A phenylalanine on a β-strand, with a histidine and several small hydrophobic side chains nearby, lay in the middle of the site on the target, a DUF4440 domain-containing protein from Alphaproteobacteria. A helical minibinder of 63 residues rested its second and third helices against these strands. Every structure and binding effect described here was a computational prediction, not a measurement.

Target sequence: MNNHDAKELLRVYEQYMACFLANDMDGINSLVTFPITYIADGQAKQLYSFPITPKEMMESKAWDTTIDVQTHVHGVNSSKGHIVSSGTRIRKDQSIIEKYTAFYAFTKTNNCWKMFAISDVILDLQVS

Starting binder: MEELKKEIQKLIEELKKLDNVWPNVIDLMESYEEIAKEEDLSEMYLEAVIYFLKAAKKQAEEQ

This is the structural model for those sequences.
């Protein structure tokens, strides 16, 4: 019951991450319900476009890829689920840009899991 | 741990009294309440929820 829902939700999150790593905004947008609620810098926004794009991250931070991704489903039932995921963003030379933790909220409607909220709660710029 | 859960519950009660809370925030609060009954929750997750709800409360109060 919860294990099935957790595996299904994790698969959807992994699809989101794969789209992000591939710079596939159509894929990302297909996994999101708009307006999406976005929390950053202690402020909440309601947006009709996805707030974090791989293209902008590449251009502004020299982002190449994300490694050491750890993803945890913290609660899920047949229609609702919450994920916390962390990772290390790196440049092409493998130097560290930042370590982050993000929170994601999903709802399943018509047998389709979609993200409706995202929060970048912690950005860690330290080199470990 | 129990202190973080109490803070979340206080934030939820405060948000329920405000008029300008977005539907997505209400959905998150309801989801959290159901999840918290059934799961051992990490400190990181609880802090993420607190961070989210504090920002949502500030938005609703500034409307």
């Amino acid at each position: 019951m919860n294990n099935h829902d957790a595996k299904e939700l994790l698969r959807v999150y992994e699809q989101y991450m794969a789209c992000f790593l591939a710079n596939d905004m159509d894929g990302i947008n297909s996994l999101v319900t708009f307006p999406i609620t976005y929390i950053a810098d202690g402020q909440a926004k309601q947006l009709y476009s996805f707030p974090i794009t791989p293209k902008e991250m590449m251009e502004s931070k020299a982002w190449d890829t994300t490694i050491d991704v750890q993803t945890h489903v913290h609660g899920v039932n047949s229609s609702k689920g919450h994920i916390v995921s962390s990772g290390t963003r790196i440049r092409k030379d493998q130097s560290i840009i930042e370590k982050y933790t993000a929170f994601y909220a999903f709802t399943k409607t018509n047998n389709c899991w979609k993200m409706f909220a995202i929060s970048d709660v912690i950005l860690d710029l330290q080199v470990s | 741990m129990e202190e973080l859960k109490k803070e979340i519950q206080k934030l939820i009660e405060e948000l329920k009294k405000l008029d300008n809370v977005w539907p997505n925030v209400i959905d998150l609060m309801e989801s959290y309440e159901e999840i918290a009954k059934e799961e051992d929750l990490s400190e990181m997750y609880l802090e993420a929820v607190i961070y989210f709800l504090k920002a949502a409360k500030k938005q609703a109060e500034e409307q």

Each design was made from the baseline, the best binder so far, and its mutations were carried forward only if it improved on that baseline.

Design 1, S to M at position 31, was predicted to be a stronger binder than the starting sequence. On the binder's second helix, serine had touched only the target's K80. Methionine kept that contact and also reached target residues G75, V76 and H82. Although the binder lost a hydrogen bond to the target's T107 and a contact with its V84, the longer, flexible side chain probably compensated by burying more surface. This design became the baseline.

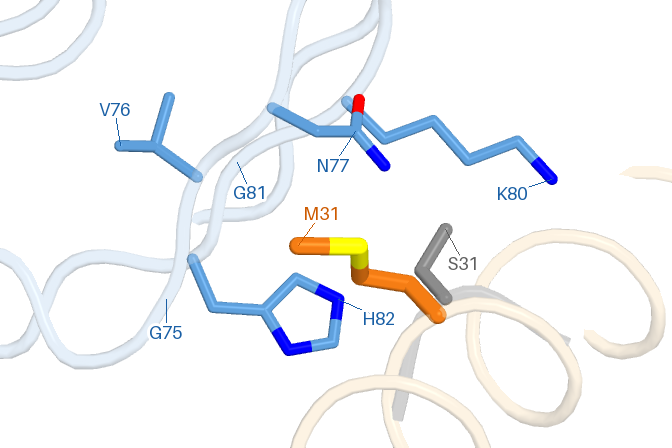
S to M at binder position 31, with the old side chain gray, the new one orange, and target residues G75, V76, N77, K80, G81 and H82 blue. In every panel, a dashed line is a polar contact in that particular model; some don't hold up in repeat predictions, and the text doesn't count them.

In design 2, F to M at position 52 appeared to impair predicted binding. From the third helix, phenylalanine had covered the target's T37, I39, F103, A117 and S119, whereas methionine missed T37 and A117. A broad, rigid ring seemed to suit this stretch of strands better than a narrow hydrophobic chain.

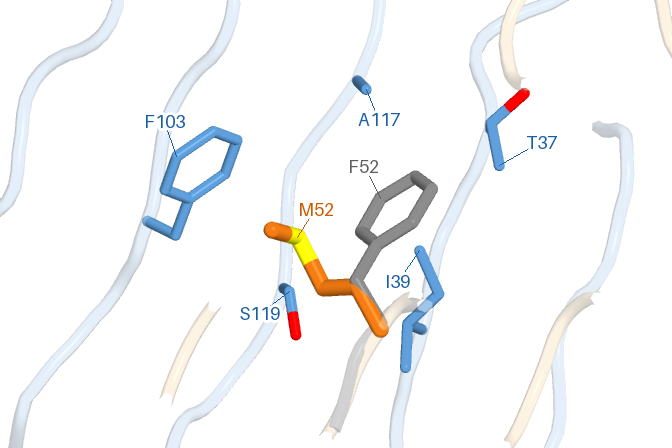
F to M at position 52, beside target residues T37, I39, F103, A117 and S119.

With Y to N at position 45, the modelled association in design 3 was far weaker than in the baseline. This third-helix tyrosine had lain against the target's H74, H82, V84 and F103 and hydrogen-bonded to H82. Asparagine reached only H74, and the binder's M31 and I35 lost contacts too, suggesting that the ring also supported the packing around it.

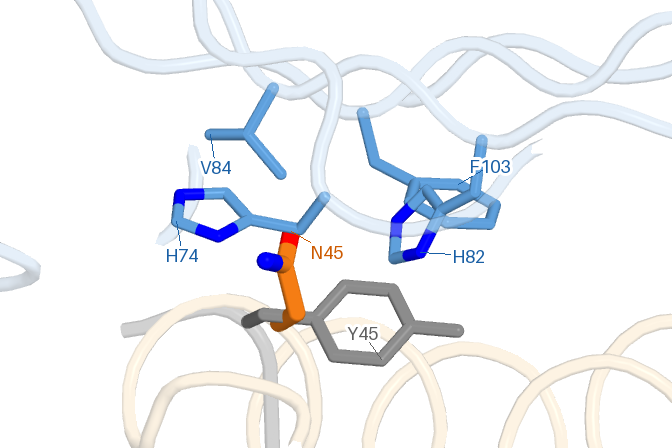
Y to N at position 45, beside target residues H74, H82, V84 and F103.

Design 4 combined E to N at position 34 with E to V at position 39 and registered as a predicted regression from the baseline. Neither side chain at position 34, on the second helix, held a steady contact with the target, and the new loop valine only grazed the target's H74. The contacts did not explain the decline.

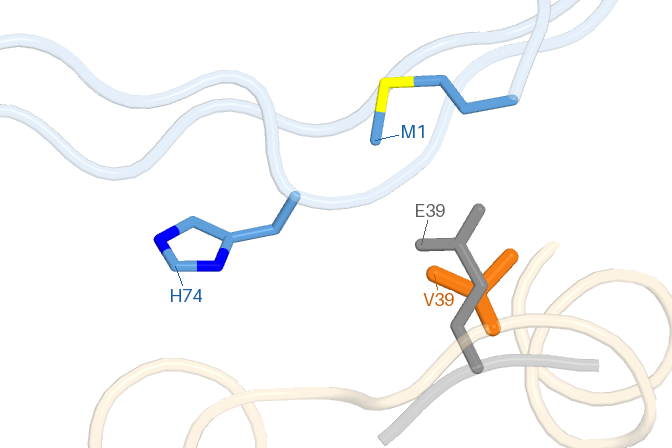
E to V at position 39, with target residues M1 and H74.

Assessed against the target, design 5, L to W at position 28 with A to S at position 55, was predicted to bind far less strongly than the baseline. Tryptophan kept leucine's contacts with the target's H82 and F103 and added a hydrogen bond to H82. Serine retained the target's I39 and G42 but lost Q43, while binder residues D27, M31 and F52 each shed a contact. The bulky indole may have disturbed its neighbours, or the hydroxyl may have been ill suited to a nonpolar spot; the two effects could not be separated.

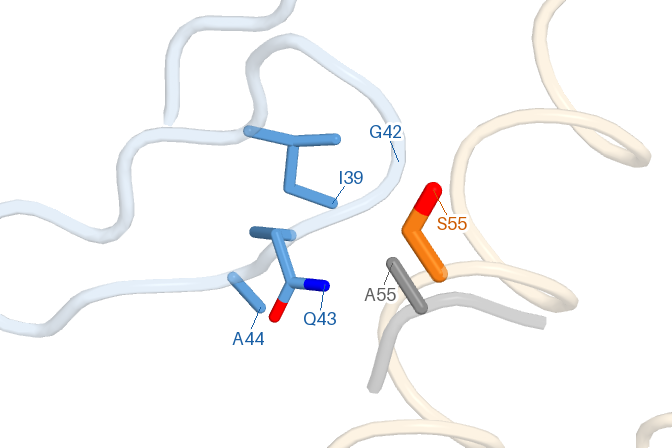
A to S at position 55, with target residues I39, G42, Q43 and A44.

Design 6, Y to H at position 45, was computed to be a far weaker binder than the baseline. Histidine still touched the target's H74 and hydrogen-bonded to its H82, but fell short of V84 and F103. The hydrogen bond apparently could not make up for the loss of tyrosine's hydrophobic reach.

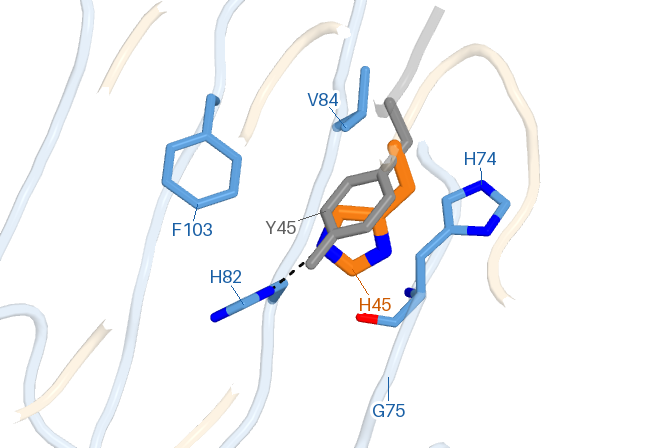
Y to H at position 45, among target residues H74, G75, H82, V84 and F103.

In design 7, N to Q at position 24 and K to R at position 58 together appeared to impair predicted binding severely. On the second helix, asparagine had hydrogen-bonded to the target's T37 and to the backbone of P35 and F116. Glutamine kept only the P35 bond of these and added one to the target's Q46. Arginine bonded to the backbone of the target's G42, which lysine had merely brushed. Neither mutation could be blamed from this pair alone.

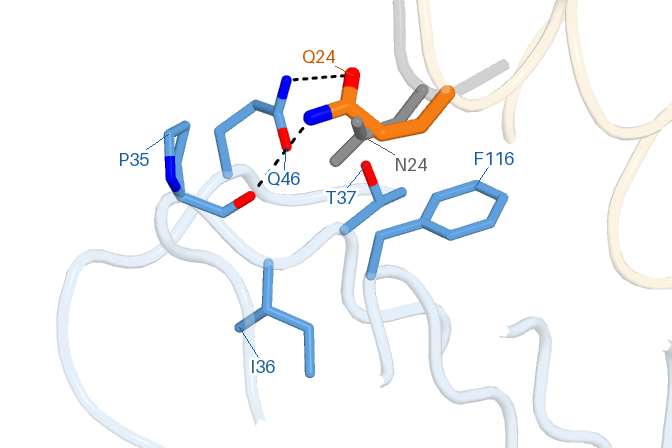
N to Q at position 24, with target residues P35, I36, T37, Q46 and F116.

With D to E at position 27 and Y to L at position 45, the computed association in design 8 was weaker than in the baseline. Glutamate added the target's T107 to the existing contact with F116. Leucine touched the same target residues as tyrosine but could not hydrogen-bond to H82, and the binder's M31 slipped off the target's G75 and V76. The decline was milder than with asparagine or histidine, consistent with a need for hydrophobic coverage at position 45, although the second mutation blurred the comparison.

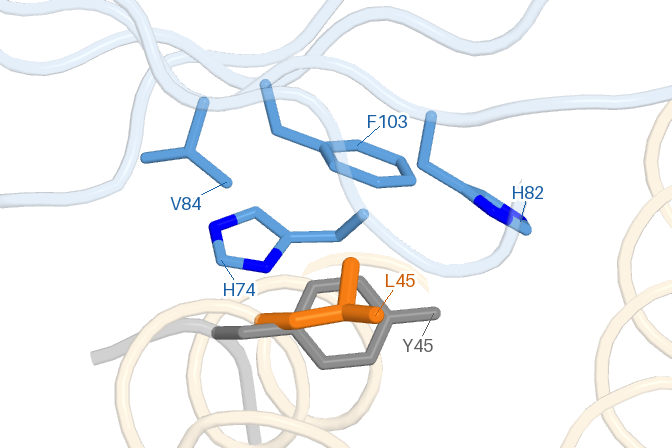
Y to L at position 45, facing target residues H74, H82, V84 and F103.

Design 9, W to I at position 22 with Q to V at position 59, amounted to a large predicted regression. The binder's loop tryptophan had spread across the target's T37, A44, K45 and Q46, and isoleucine retained only Q46. On the third helix, valine kept glutamine's contact with the target's A44 and added Q43. Losing the broad indole surface was the likelier cause, though it was not isolated here.

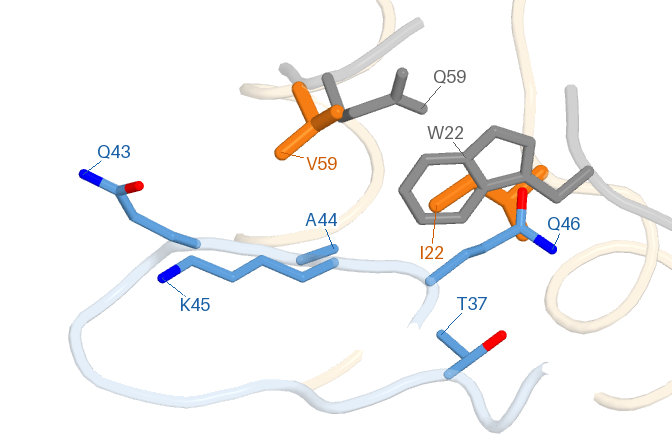
W to I at position 22 and Q to V at position 59, with target residues T37, Q43, A44, K45 and Q46.

When A to V at position 55 and Q to K at position 59 were assessed in design 10, the variant was predicted to bind more strongly than the baseline. Valine preserved alanine's contacts with the target's I39, G42 and Q43 and extended to A44. Lysine rested on that same A44, as glutamine had. Valine's extra methyl groups plausibly filled spare room, but the gain belonged to the pair, and both mutations entered the baseline.

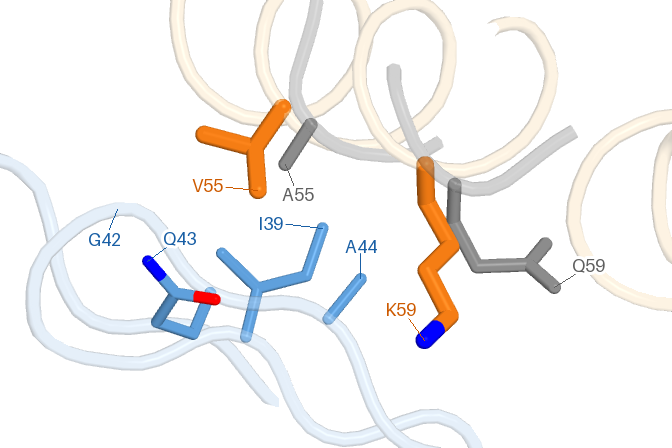
A to V at position 55 and Q to K at position 59, with target residues I39, G42, Q43 and A44.

Design 11, W to D at position 22, was predicted to be a far weaker binder than the new baseline. Aspartate hydrogen-bonded to the target's T37 and Q46 but gave up tryptophan's packing against T37, A44 and K45. The binder's F52 also lost the target's T37. Hydrogen bonds from a small, strongly hydrated group seemed a poor exchange for a large buried ring.

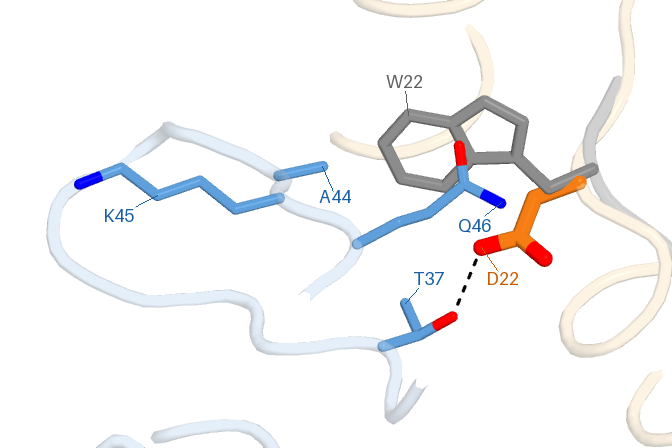
W to D at position 22, beside target residues T37, A44, K45 and Q46.

In design 12, D to S at position 27 with L to I at position 28 appeared to improve predicted binding. Serine stayed against the target's F116 but surrendered aspartate's salt bridge to K80. Isoleucine kept leucine's contacts with the target's H82 and F103 and added A105 and F116. Branching nearer the backbone may have fitted the second helix more closely to this hydrophobic patch, although neither mutation was made alone. Both were carried forward.

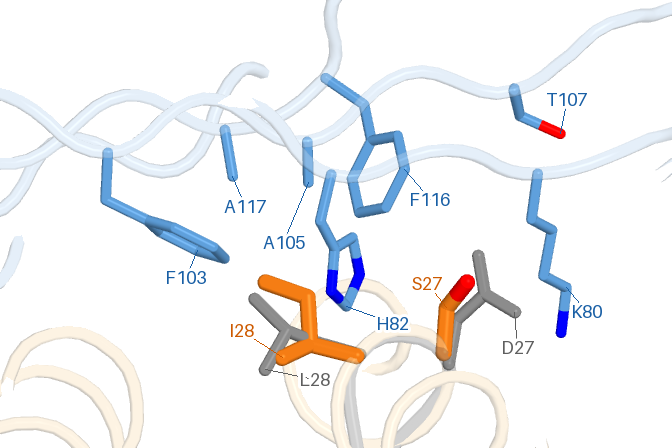
D to S at position 27 and L to I at position 28, with target residues including K80, H82, F103, A105 and F116.

With S to D at position 27 and I to V at position 28, the modelled association in design 13 was far weaker than in the updated baseline. Aspartate regained the salt bridge to the target's K80. Valine, one carbon smaller than isoleucine, held the target's F103 and F116 but lost H82 and A105, and the binder's E47 and A48 also lost contacts. An underfilled patch was a plausible cause, and the salt bridge did not rescue the pair.

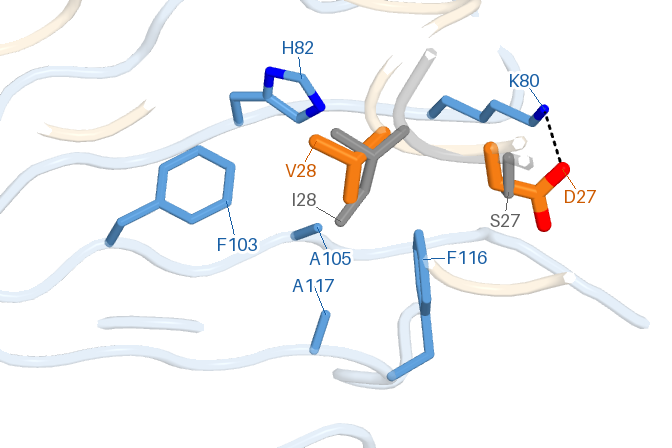
S to D at position 27 and I to V at position 28, with target residues including K80, H82, F103, A105 and F116.

Design 14 paired W to P at position 22 with V to A at position 55 and marked a steep predicted regression from the baseline. In the binder's loop, proline only skimmed the target's Q46 and had none of tryptophan's packing against T37, A44 and K45. On the third helix, alanine kept the target's I39 and G42 but no longer reached Q43 or A44, and binder residues E47, A48 and Y51 each lost a contact as well. Shrinking two side chains over the same stretch of the target probably left it poorly covered, though their shares in the decline could not be separated.

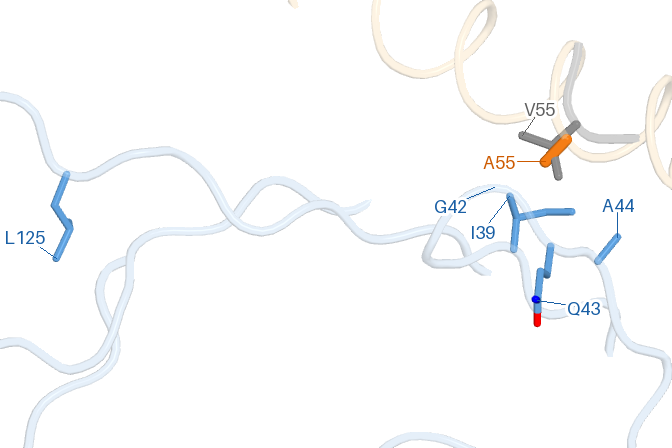
V to A at position 55, with target residues I39, G42, Q43, A44 and L125.

Assessed against the target, design 15, E to M at position 47, was expected to bind about as strongly as the baseline and was not kept. Both side chains lay against the target's L123, so the more hydrophobic one seemed to find little extra surface to bury from this third-helix position.

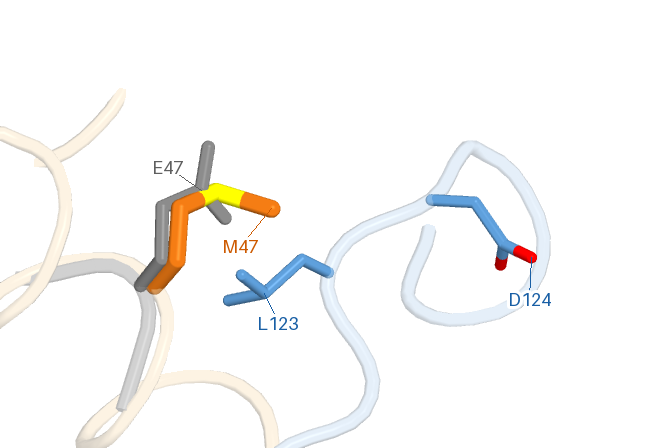
E to M at position 47, near target residues L123 and D124.

Design 16, S to D at position 27 with M to E at position 44, was about the same in predicted binding as the baseline, which stayed in place. Aspartate paired with the target's K80, but the binder's E30 lost its own salt bridge to that lysine. Glutamate traded methionine's contact with the target's T101 for one with V84 and a hydrogen bond to H74. These exchanges may have balanced out. Aspartate being tolerated here also pointed toward valine as the liability in design 13, without proving it.

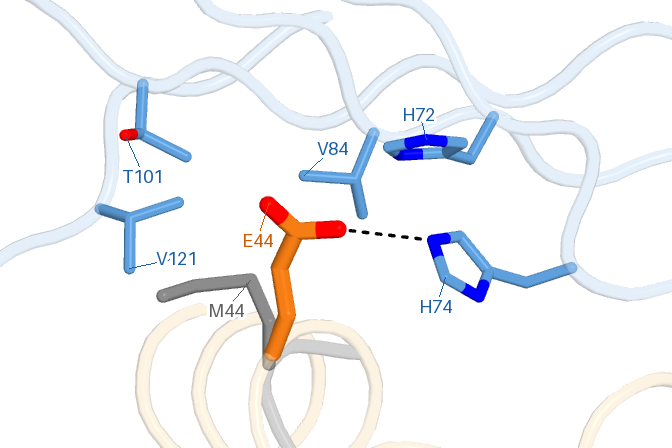
M to E at position 44, among target residues H72, H74, V84, T101 and V121.

In design 17, N to Q at position 24 alone appeared to have essentially no effect on predicted binding and was not adopted. Glutamine again exchanged hydrogen bonds with the target's T37 and F116 for one with Q46, while keeping the P35 bond and lying against T37 and F116. Either amide thus seemed acceptable, and the decline in design 7 may have come from the arginine, the combination or the earlier baseline.

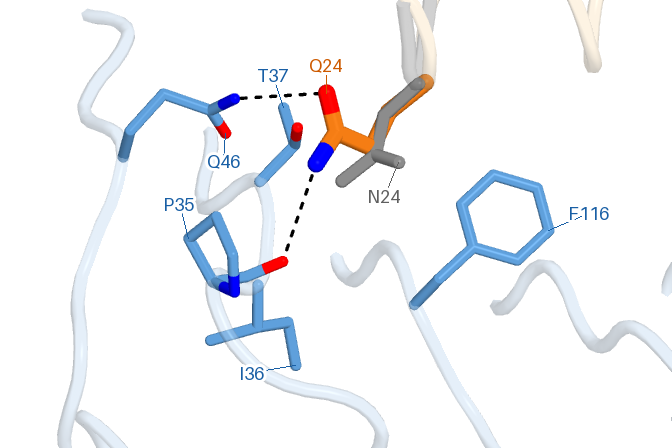
N to Q at position 24, beside target residues P35, I36, T37, Q46 and F116.

With I to W at position 35, the computed association in design 18 was far weaker than in the baseline. From the second helix, isoleucine had touched only the target's G75, and tryptophan added V76 and H82. However, binder residues M31, E47 and A48 lost the target's N77, L123 and V121, respectively. The large ring probably made its local gains by unsettling both helices.

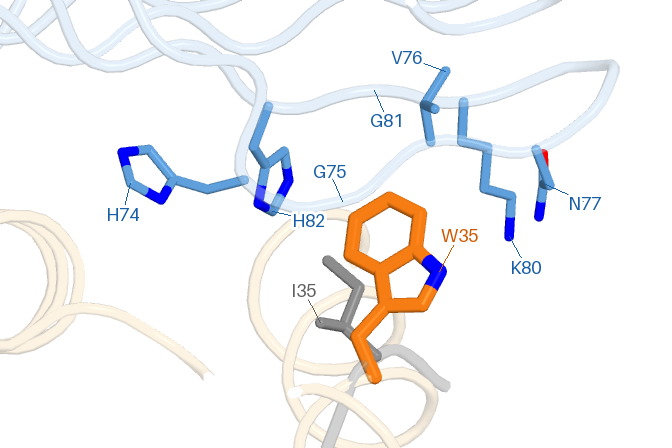
I to W at position 35, with target residues including G75, V76, N77 and H82.

Design 19, E to Q at position 30 with Y to E at position 45, registered as a large predicted regression from the baseline. The binder could not be placed reliably on the target, so its new contacts were unknown. The mutations removed both the charge that had paired with the target's K80 and the ring that had covered its H74, H82 and F103. Earlier results at position 45 made the lost tyrosine the stronger suspect.

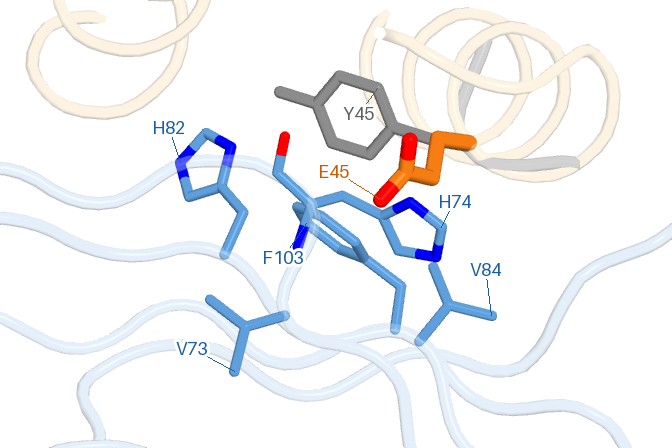
Y to E at position 45, laid onto the baseline's pose, with target residues V73, H74, H82, V84 and F103.

The best binder overall was design 12, which had a confidently modelled interface and far better predicted binding than the start. It carried D to S at position 27, L to I at position 28, S to M at position 31, A to V at position 55 and Q to K at position 59.

Final binder: MEELKKEIQKLIEELKKLDNVWPNVISIMEMYEEIAKEEDLSEMYLEAVIYFLKVAKKKAEEQ

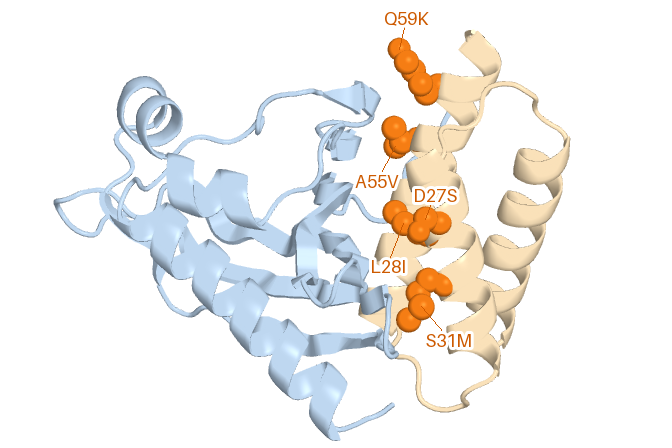
The whole final complex, with the target pale blue, the binder pale orange and the side chains that differ from the start as orange spheres.

For this target, the predictions favored a binder anchored by three aromatic residues: W22 across the target's T37 and A44 to Q46, Y45 against its H74, H82 and F103 with a hydrogen bond to H82, and F52 over its T37, I39 and F103. Around these they favored medium-sized hydrophobic side chains on the binder: methionine at 31 and, each introduced alongside another mutation, isoleucine at 28 and valine at 55. Binder position 24 accepted either hydrogen-bonding amide, position 47 took glutamate or methionine, and position 27 needed no salt bridge in a design where E30 supplied one. The predictions disfavored replacing the aromatic anchors with smaller or charged residues, and they went against designs with tryptophan at 28 or 35 or valine at 28, even when those designs gained a hydrogen bond, a salt bridge or extra local packing.